# Fitting a nanobody to an HPr family phosphocarrier protein

How can a binder cover exposed hydrocarbon side chains while accommodating the polar groups beside them? That was the problem posed by an HPr family phosphocarrier protein from Glycomyces, whose helices presented leucine, isoleucine and valine near a charged arginine and polar loop residues. All structures here, and every gain, loss or tie, were computed rather than measured.

Target sequence: MAERRVKVTTEVGIQARPATVFVETAAQSAGEVFIAKTDGERHDAKSILQVLVLDVRPGDEIVLTGDDEDVLDRLAALVSASGTTGEHAGAEDGRDFADIDER

Starting nanobody: QVQLQESGGGLVQAGGSLRLSCAASGRTFNIRIMAWFRQTPGKEREFVAAIDLYNGETLYADSVKGRLTISRGNAKNTVSLQMNVLKPDDTAVYYCAALELTYDYRYDYWGQGTQVTVSS

Backbone model:
């Protein structure tokens, strides 16, 4: 299984829209995907309950584990906001940016 | 926008049972998860139990496994917490929480809490 160690720098951690998108992204992997805080136990990244109860906050470091490296990379990007990366356009589903104007 | 109303708290002797209820009202269409937390003075709020209203998955803290049961109530967007074999350590304010999730955002809503006191 591949592993990605990621520092969470989004303003809200894994809550609100990031939590929903995170779980849906993890579900795209055919294999298991796990999330843990550093030194913590693994949780099922496909379970919204386990992700939310883990209570990932800005500044936490998490470890993502799974067989689908593309999914792991996308999950890491969802929580690692080192600025407005928009890195690739290939991201395609820029809903997060487009939906900021929900008012 | 969403209001949570807890009920069922009170005083009970050790070994006894209580049933807490929580009803969500208002704009509840996107409530995905309902949960119970508890807090004693001077400590952080502790997760107790949660249920995913969409698929029925439940999750429990290890400290309450086998004694407390979360379930969906008869009314829409209502959950209950059946508390059996209560111990003095279960004394706390119990908070209902509801989580509104959409593709666009997440909101957490909290009730005002209900006191559960377990005497020996």
């Amino acid at each position: 299984m591949a592993e990605r160690r990621v520092k969470v720098t989004t303003e809200v951690g894994i809550q609100a829209r990031p939590a929903t998108v995170f779980v849906e992204t993890a579900a795209q992997s055919a294999g298991e995907v796990f999330i843990a805080k550093t030194d913590g136990e693994r949780h099922d990244a496909k379970s919204i309950l386990q992700v939310l109860v883990l209570d990932v906050r800005p500044g936490d470091e998490i470890v993502l584990t799974g067989d689908d490296e593309d999914v792991l990379d996308r999950l890491a990007a969802l929580v690692s906001a080192s600025g407005t990366t928009g890195e690739h356009a290939g991201a395609e589903d820029g809903r997060d940016f487009a939906d900021i104007d929900e008012r | 926008q969403v209001q949570l109303q807890e009920s069922g708290g009170g005083l009970v002797q050790a070994g006894g049972s209580l049933r807490l209820s929580c009803a969500a009202s208002g704009r509840t269409f996107n409530i995905r998860i309902m949960a119970w937390f508890r807090q004693t003075p001077g400590k952080e709020r502790e997760f107790v139990a949660a249920i995913d209203l969409y698929n029925g998955e439940t999750l429990y803290a290890d400290s309450v496994k086998g004694r407390l049961t979360i379930s969906r109530g008869n009314a829409k967007n209502t959950v209950s917490l059946q508390m059996n074999v209560l111990k003095p350590d279960d004394t706390a304010v119990y908070y209902c929480a509801a989580l509104e999730l959409t593709y666009d955002y997440r909101y957490d809503y909290w009730g005002q809490g209900t006191q559960v006191t377990v005497s020996s």

Numbering runs sequentially along each chain, not by an antibody scheme. All substitutions were in the nanobody, and each candidate was built from and compared with the running best, initially the starting design.

At the outset, the nanobody's I33 in CDR1 and D52, E57 and L59 in CDR2 surrounded target L49. From CDR3, L99 met target L52, L101 met target I48, and R106 lay against target Q15 and A16.

## Candidate 1

R32->K and I33->Q in CDR1, with L101->F and D108->S in CDR3, gave a poorer predicted binder. I33 had covered target I48 and L49, and L101 had also met I48. The candidate could not be placed reliably. Altering both hydrophobic contacts may have hurt, but no substitution was isolated.

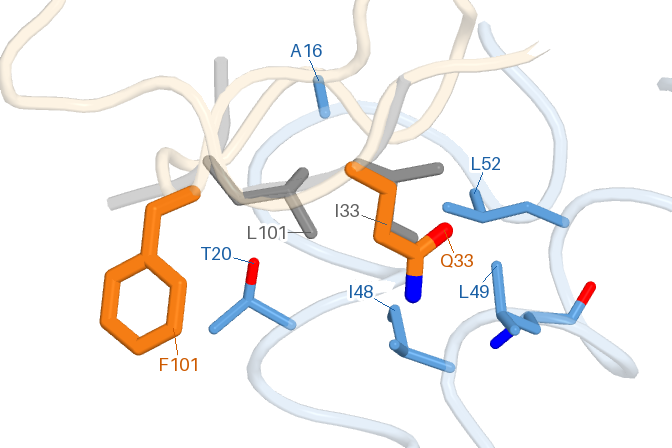
I33->Q and L101->F overlaid on the earlier pose near target I48, L49 and L52, with old side chains gray, new ones orange and target residues blue. These views use one predicted model apiece and draw its polar contacts as dashes; the text follows the consensus of the predictions, so the two can differ.

## Candidate 2

With D52->V in CDR2, the nanobody became a poorer predicted binder. Aspartate had rested against target L49, whereas valine left the binding position uncertain. A hydrophobic replacement might seem suited to a leucine neighbor, but aspartate's shape or polarity may have supported the loop.

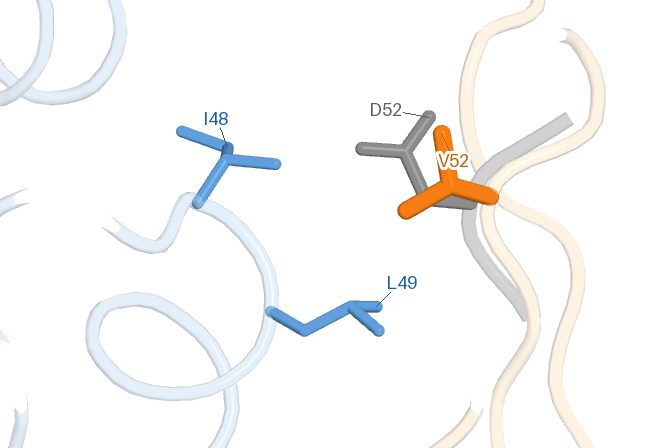
D52->V overlaid on the earlier pose near target I48 and L49.

## Candidate 3

Combining E57->I in CDR2 with T102->S, Y105->D and R106->D in CDR3 made a poorer predicted binder, with no dependable placement. Isoleucine could not reproduce E57's hydrogen bond to target S47, while the two aspartates added negative charge where the loop had approached target A16. Either could have contributed.

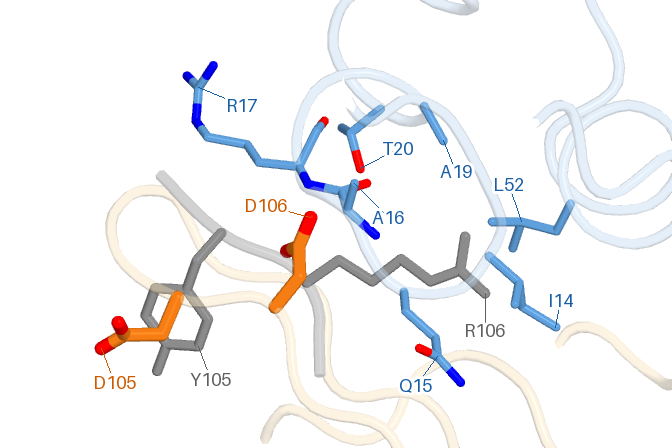
R106->D and Y105->D near target Q15, A16 and R17.

## Candidate 4

I33->K in CDR1 yielded a poorer predicted binder. Isoleucine's contacts with target I48 and L49 gave way to an unresolved interface. Lysine probably brought a charge that these hydrocarbon side chains could not compensate.

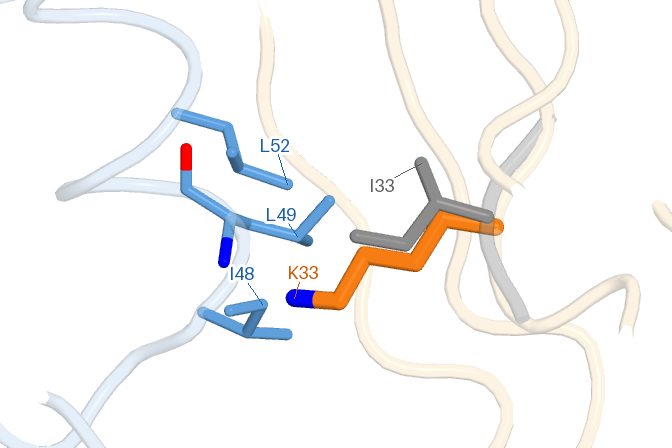
I33->K overlaid on the earlier pose near target I48, L49 and L52.

## Candidate 5

L99->M in CDR3 produced a better predicted binder and became the running best. Leucine had pressed against target L52, yet methionine made no consistent contact, and the nanobody moved on the target. The flexible side chain may have permitted a better overall fit, though its contacts did not explain the gain.

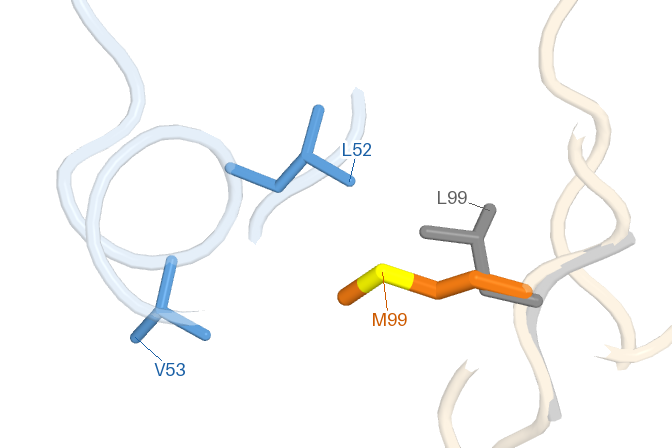
L99->M near target L52 and V53, with the old binder overlaid on the new pose.

## Candidate 6

A far poorer predicted binder came from L101->H in CDR3. Leucine had been nestled against target I48 and L52, and with histidine no convincing complex emerged. A flat, polar ring was probably a bad match for this aliphatic surface.

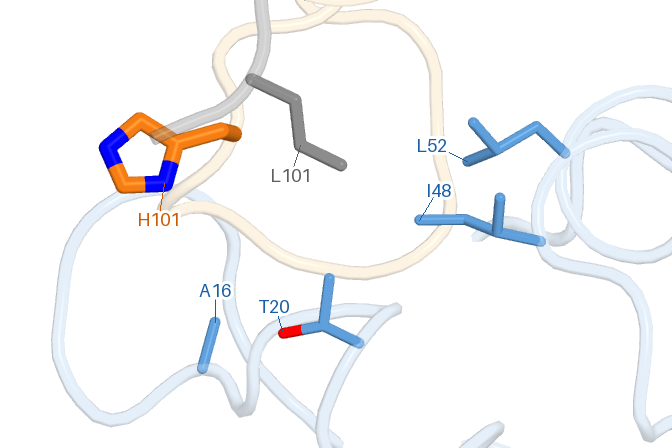
L101->H near target A16, T20, I48 and L52.

## Candidate 7

D108->F in CDR3 made a poorer predicted binder. Aspartate had only grazed the target's D101, while phenylalanine found no lasting partner and the nanobody changed position. So faint a contact offered little explanation.

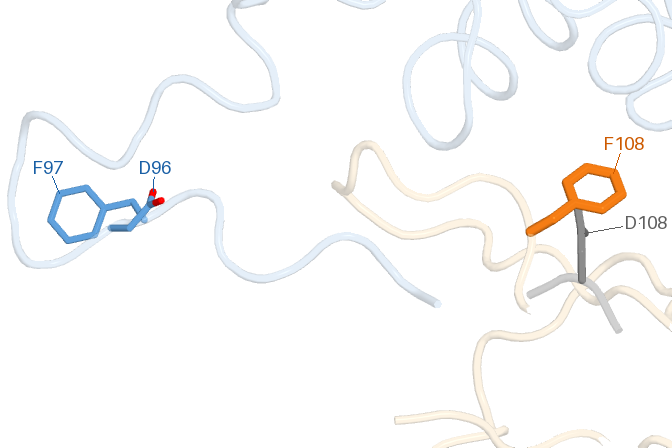
D108->F near target D96 and F97.

## Candidate 8

The candidate carrying D104->E in CDR3 was a poorer predicted binder. Aspartate had formed a salt bridge with target R17. Glutamate kept the charge but lost the bridge as the nanobody repositioned, suggesting that one extra methylene spoiled the pairing geometry.

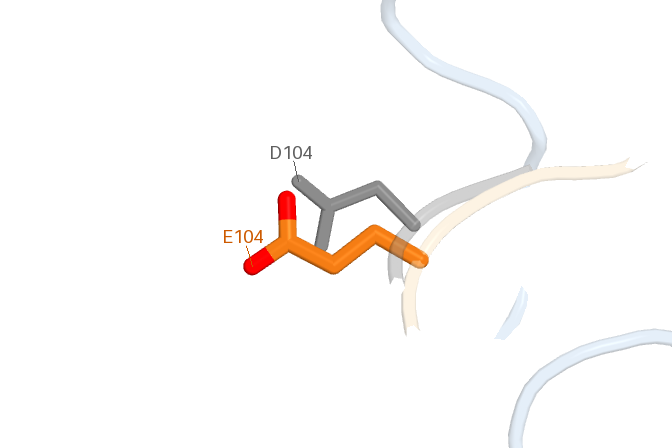
D104->E, with the old binder overlaid on the new pose.

## Candidate 9

R32->T in CDR1, plus Y103->Q, R106->F and D108->L in CDR3, gave a far poorer predicted binder that lacked a trustworthy placement. The original residues had made only glancing contacts, including R32 with target I48 and Y103 with target R17. Those contacts could not identify a cause.

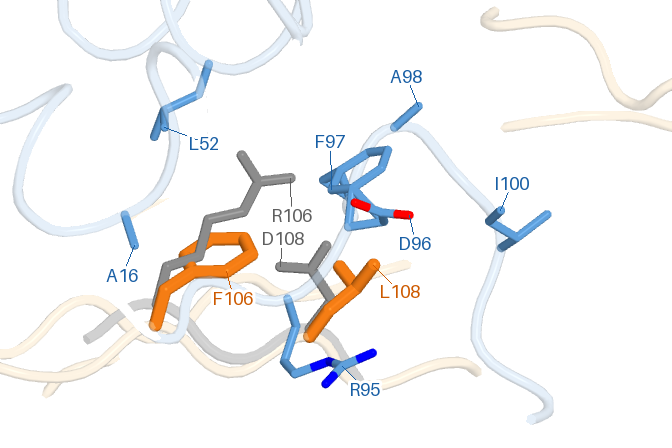
R106->F and D108->L overlaid on the earlier pose near target A16, L52 and F97.

## Candidate 10

R106->S in CDR3 resulted in a poorer predicted binder. Arginine had brushed target Q15, A16 and F97, whereas serine sat more firmly against A16 alone in an altered binding position. One closer contact was evidently not enough.

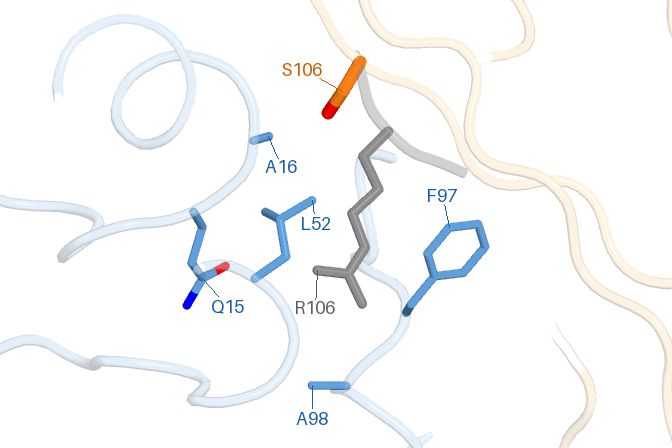
R106->S near target Q15, A16 and F97.

## Candidate 11

R106->P in CDR3 gave a better predicted binder and was carried forward. The nanobody settled differently, exchanging arginine's light contacts with target Q15, A16 and F97 for proline's with V12, Q15 and A16. Since serine had also removed the charge and bulk, proline's restriction of the backbone was a likelier source of the gain.

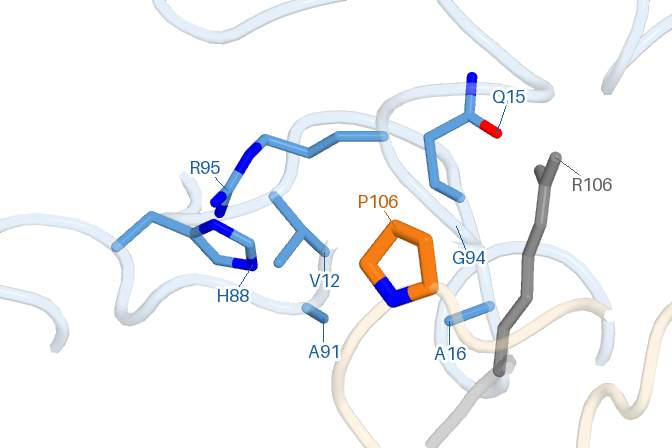
R106->P near target V12, Q15 and A16, with the old binder overlaid on the new pose.

## Candidate 12

Y107->R in CDR3 made a comparable predicted binder and was not kept. Neither side chain consistently reached the target, which may explain why exchanging an aromatic ring for a positive charge mattered so little.

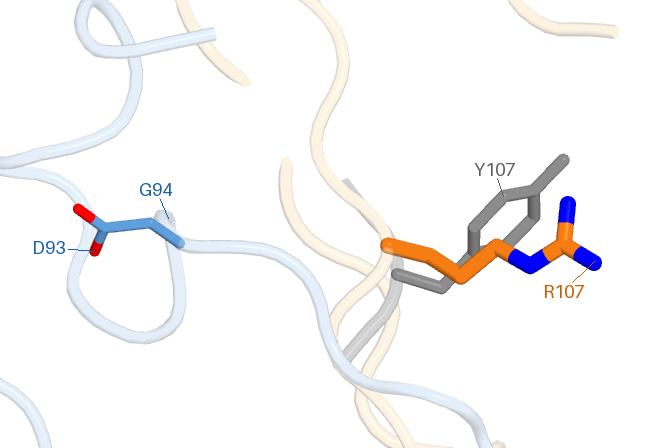
Y107->R near target D93 and G94.

## Candidate 13

Together, L101->W and D104->M in CDR3 made a far poorer predicted binder, with no reliable binding position. In the running best, L101 fitted among target A16, T20, I48 and L52, and its backbone hydrogen-bonded to that of target R17. Tryptophan may have crowded this space, while methionine could not replace D104's salt bridge to R17. Their effects were inseparable.

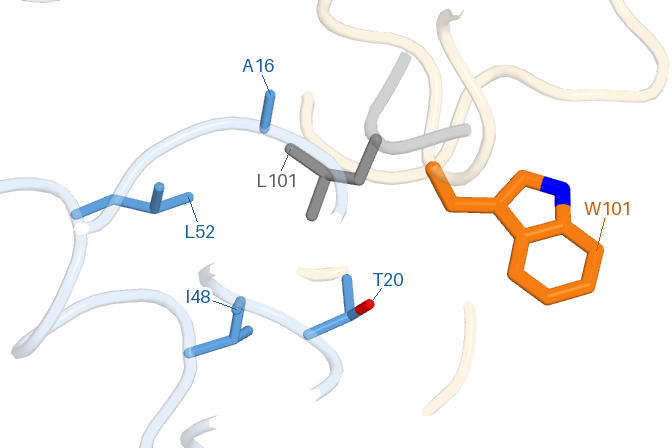
L101->W overlaid on the earlier pose near target A16, T20, I48 and L52.

## Candidate 14

Pairing T58->V in CDR2 with D108->H in CDR3 produced a far poorer predicted binder. Position 58 still skimmed target L49, and position 108 still had no regular partner. As the nanobody moved, its M99 gained contacts with target A16 and L52, but its L101 lost L52. That trade may have been unfavorable.

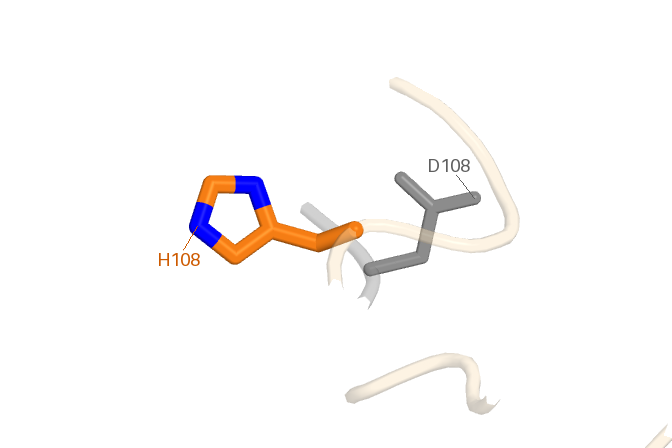
D108->H, with the old binder overlaid on the new pose.

## Candidate 15

D52->F in CDR2, alongside Y103->F, D104->R and D108->L in CDR3, yielded a far poorer predicted binder whose placement was uncertain. D52 had adjoined target I48 and L49, while Y103 and D104 had held target R17 through a backbone hydrogen bond and a salt bridge, respectively. Facing R17 with another arginine plausibly caused repulsion, although the other substitutions may have contributed.

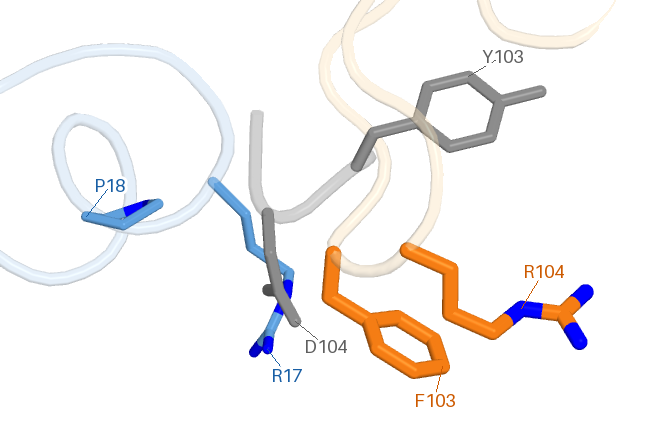
D104->R and Y103->F overlaid on the earlier pose near target R17 and P18.

## Candidate 16

T58->I in CDR2 with D108->I in CDR3 gave a better predicted binder, the new running best. The nanobody shifted, but position 58 remained at the fringe of target L49 and position 108 stayed unengaged. These contacts explained neither the gain nor its contrast with candidate 14, and neither isoleucine could be credited alone.

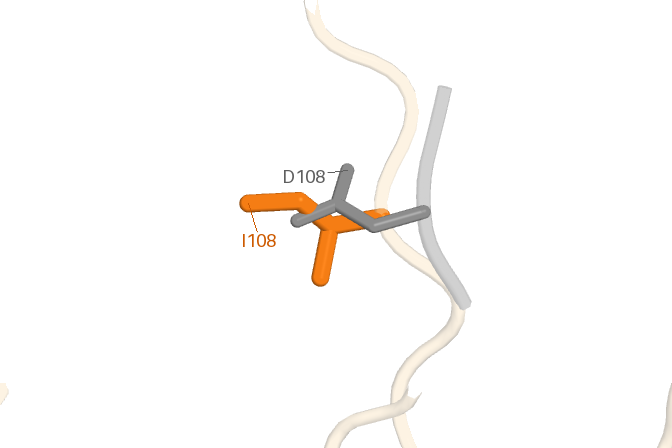
D108->I, with the old binder overlaid on the new pose.

## Candidate 17

On this background, Y107->R in CDR3 again gave an essentially equivalent predicted binder and was set aside. Neither residue engaged the target steadily. The neighboring P106 lost its contact with target V12 at little apparent cost.

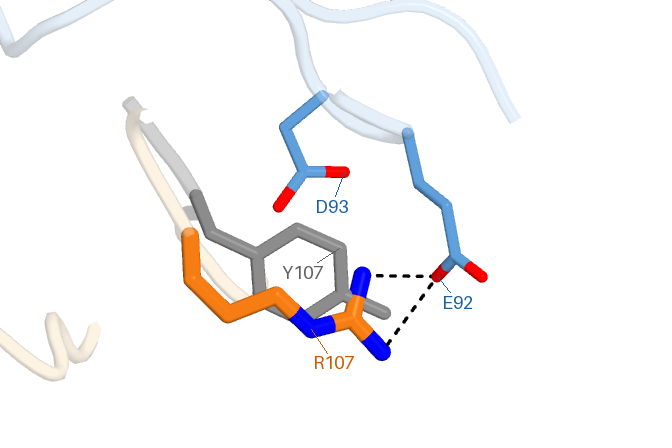
Y107->R near target E92 and D93, with the old binder overlaid on the new pose.

## Candidate 18

A50->G and Y54->F in CDR2, with E100->D and Y107->R in CDR3, made a better predicted binder, and all were retained. Position 50 lightly touched target L49 before and after, and the others had no persistent target contacts. An indirect effect on loop shape was possible, but the contacts did not reveal it. Y107->R alone had been neutral.

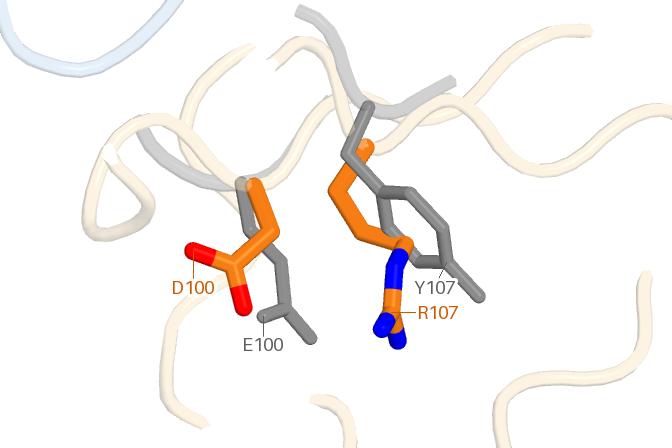
Y107->R and E100->D, with the old binder overlaid on the new pose.

## Candidate 19

G50->D in CDR2 gave a far poorer predicted binder and was discarded. Glycine had sat at the edge of target L49, and aspartate left no credible binding arrangement. Both alanine and glycine had been accommodated, so added bulk and charge beside the leucine probably caused the loss.

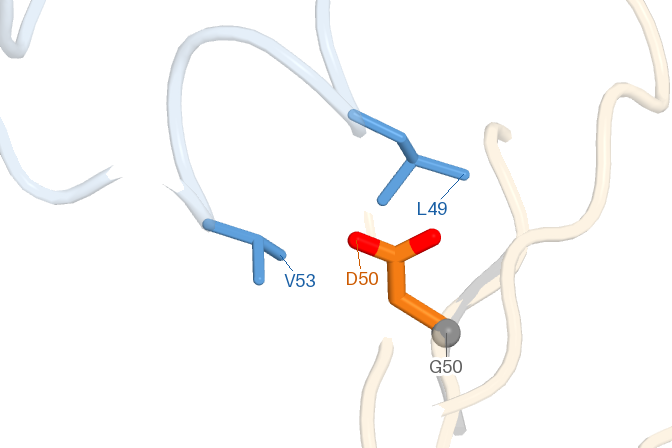
G50->D overlaid on the earlier pose near target L49 and V53.

## What this target favors

Candidate 18 was the best overall, a far better predicted binder than the start, with a confidently modelled interface. It carried A50->G, Y54->F, T58->I, L99->M, E100->D, R106->P, Y107->R and D108->I.

Final nanobody: QVQLQESGGGLVQAGGSLRLSCAASGRTFNIRIMAWFRQTPGKEREFVAGIDLFNGEILYADSVKGRLTISRGNAKNTVSLQMNVLKPDDTAVYYCAAMDLTYDYPRIYWGQGTQVTVSS

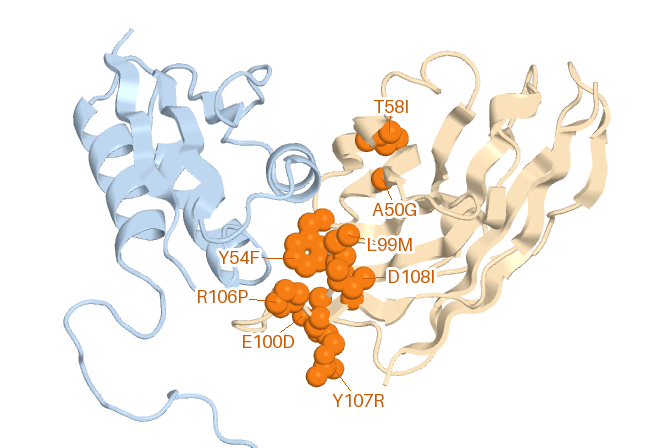
The final complex, with the target pale blue, the nanobody pale orange and side chains differing from the start as orange spheres.

The predictions favored aliphatic cover for the target's hydrophobic patch: nanobody L101 among target A16, T20, I48 and L52, I33 against target L49, and L59 across target L49, Q50 and V53. The nanobody's R32 and framework F47 completed this cover at target I48 and V53, respectively.

Polar partners accompanied it. A short acidic side chain at nanobody position 104 paired with target R17, which also made backbone hydrogen bonds with L101 and Y103. In CDR2, E57 hydrogen-bonded to target S47, and aspartate was preferred over valine at 52.

Around that core, the predictions favored methionine at nanobody position 99, proline at 106 beside target V12, and a small, uncharged residue at 50. They argued against introducing charge at 33 or 50, lengthening the acid at 104, or replacing L101 with histidine and possibly larger rings.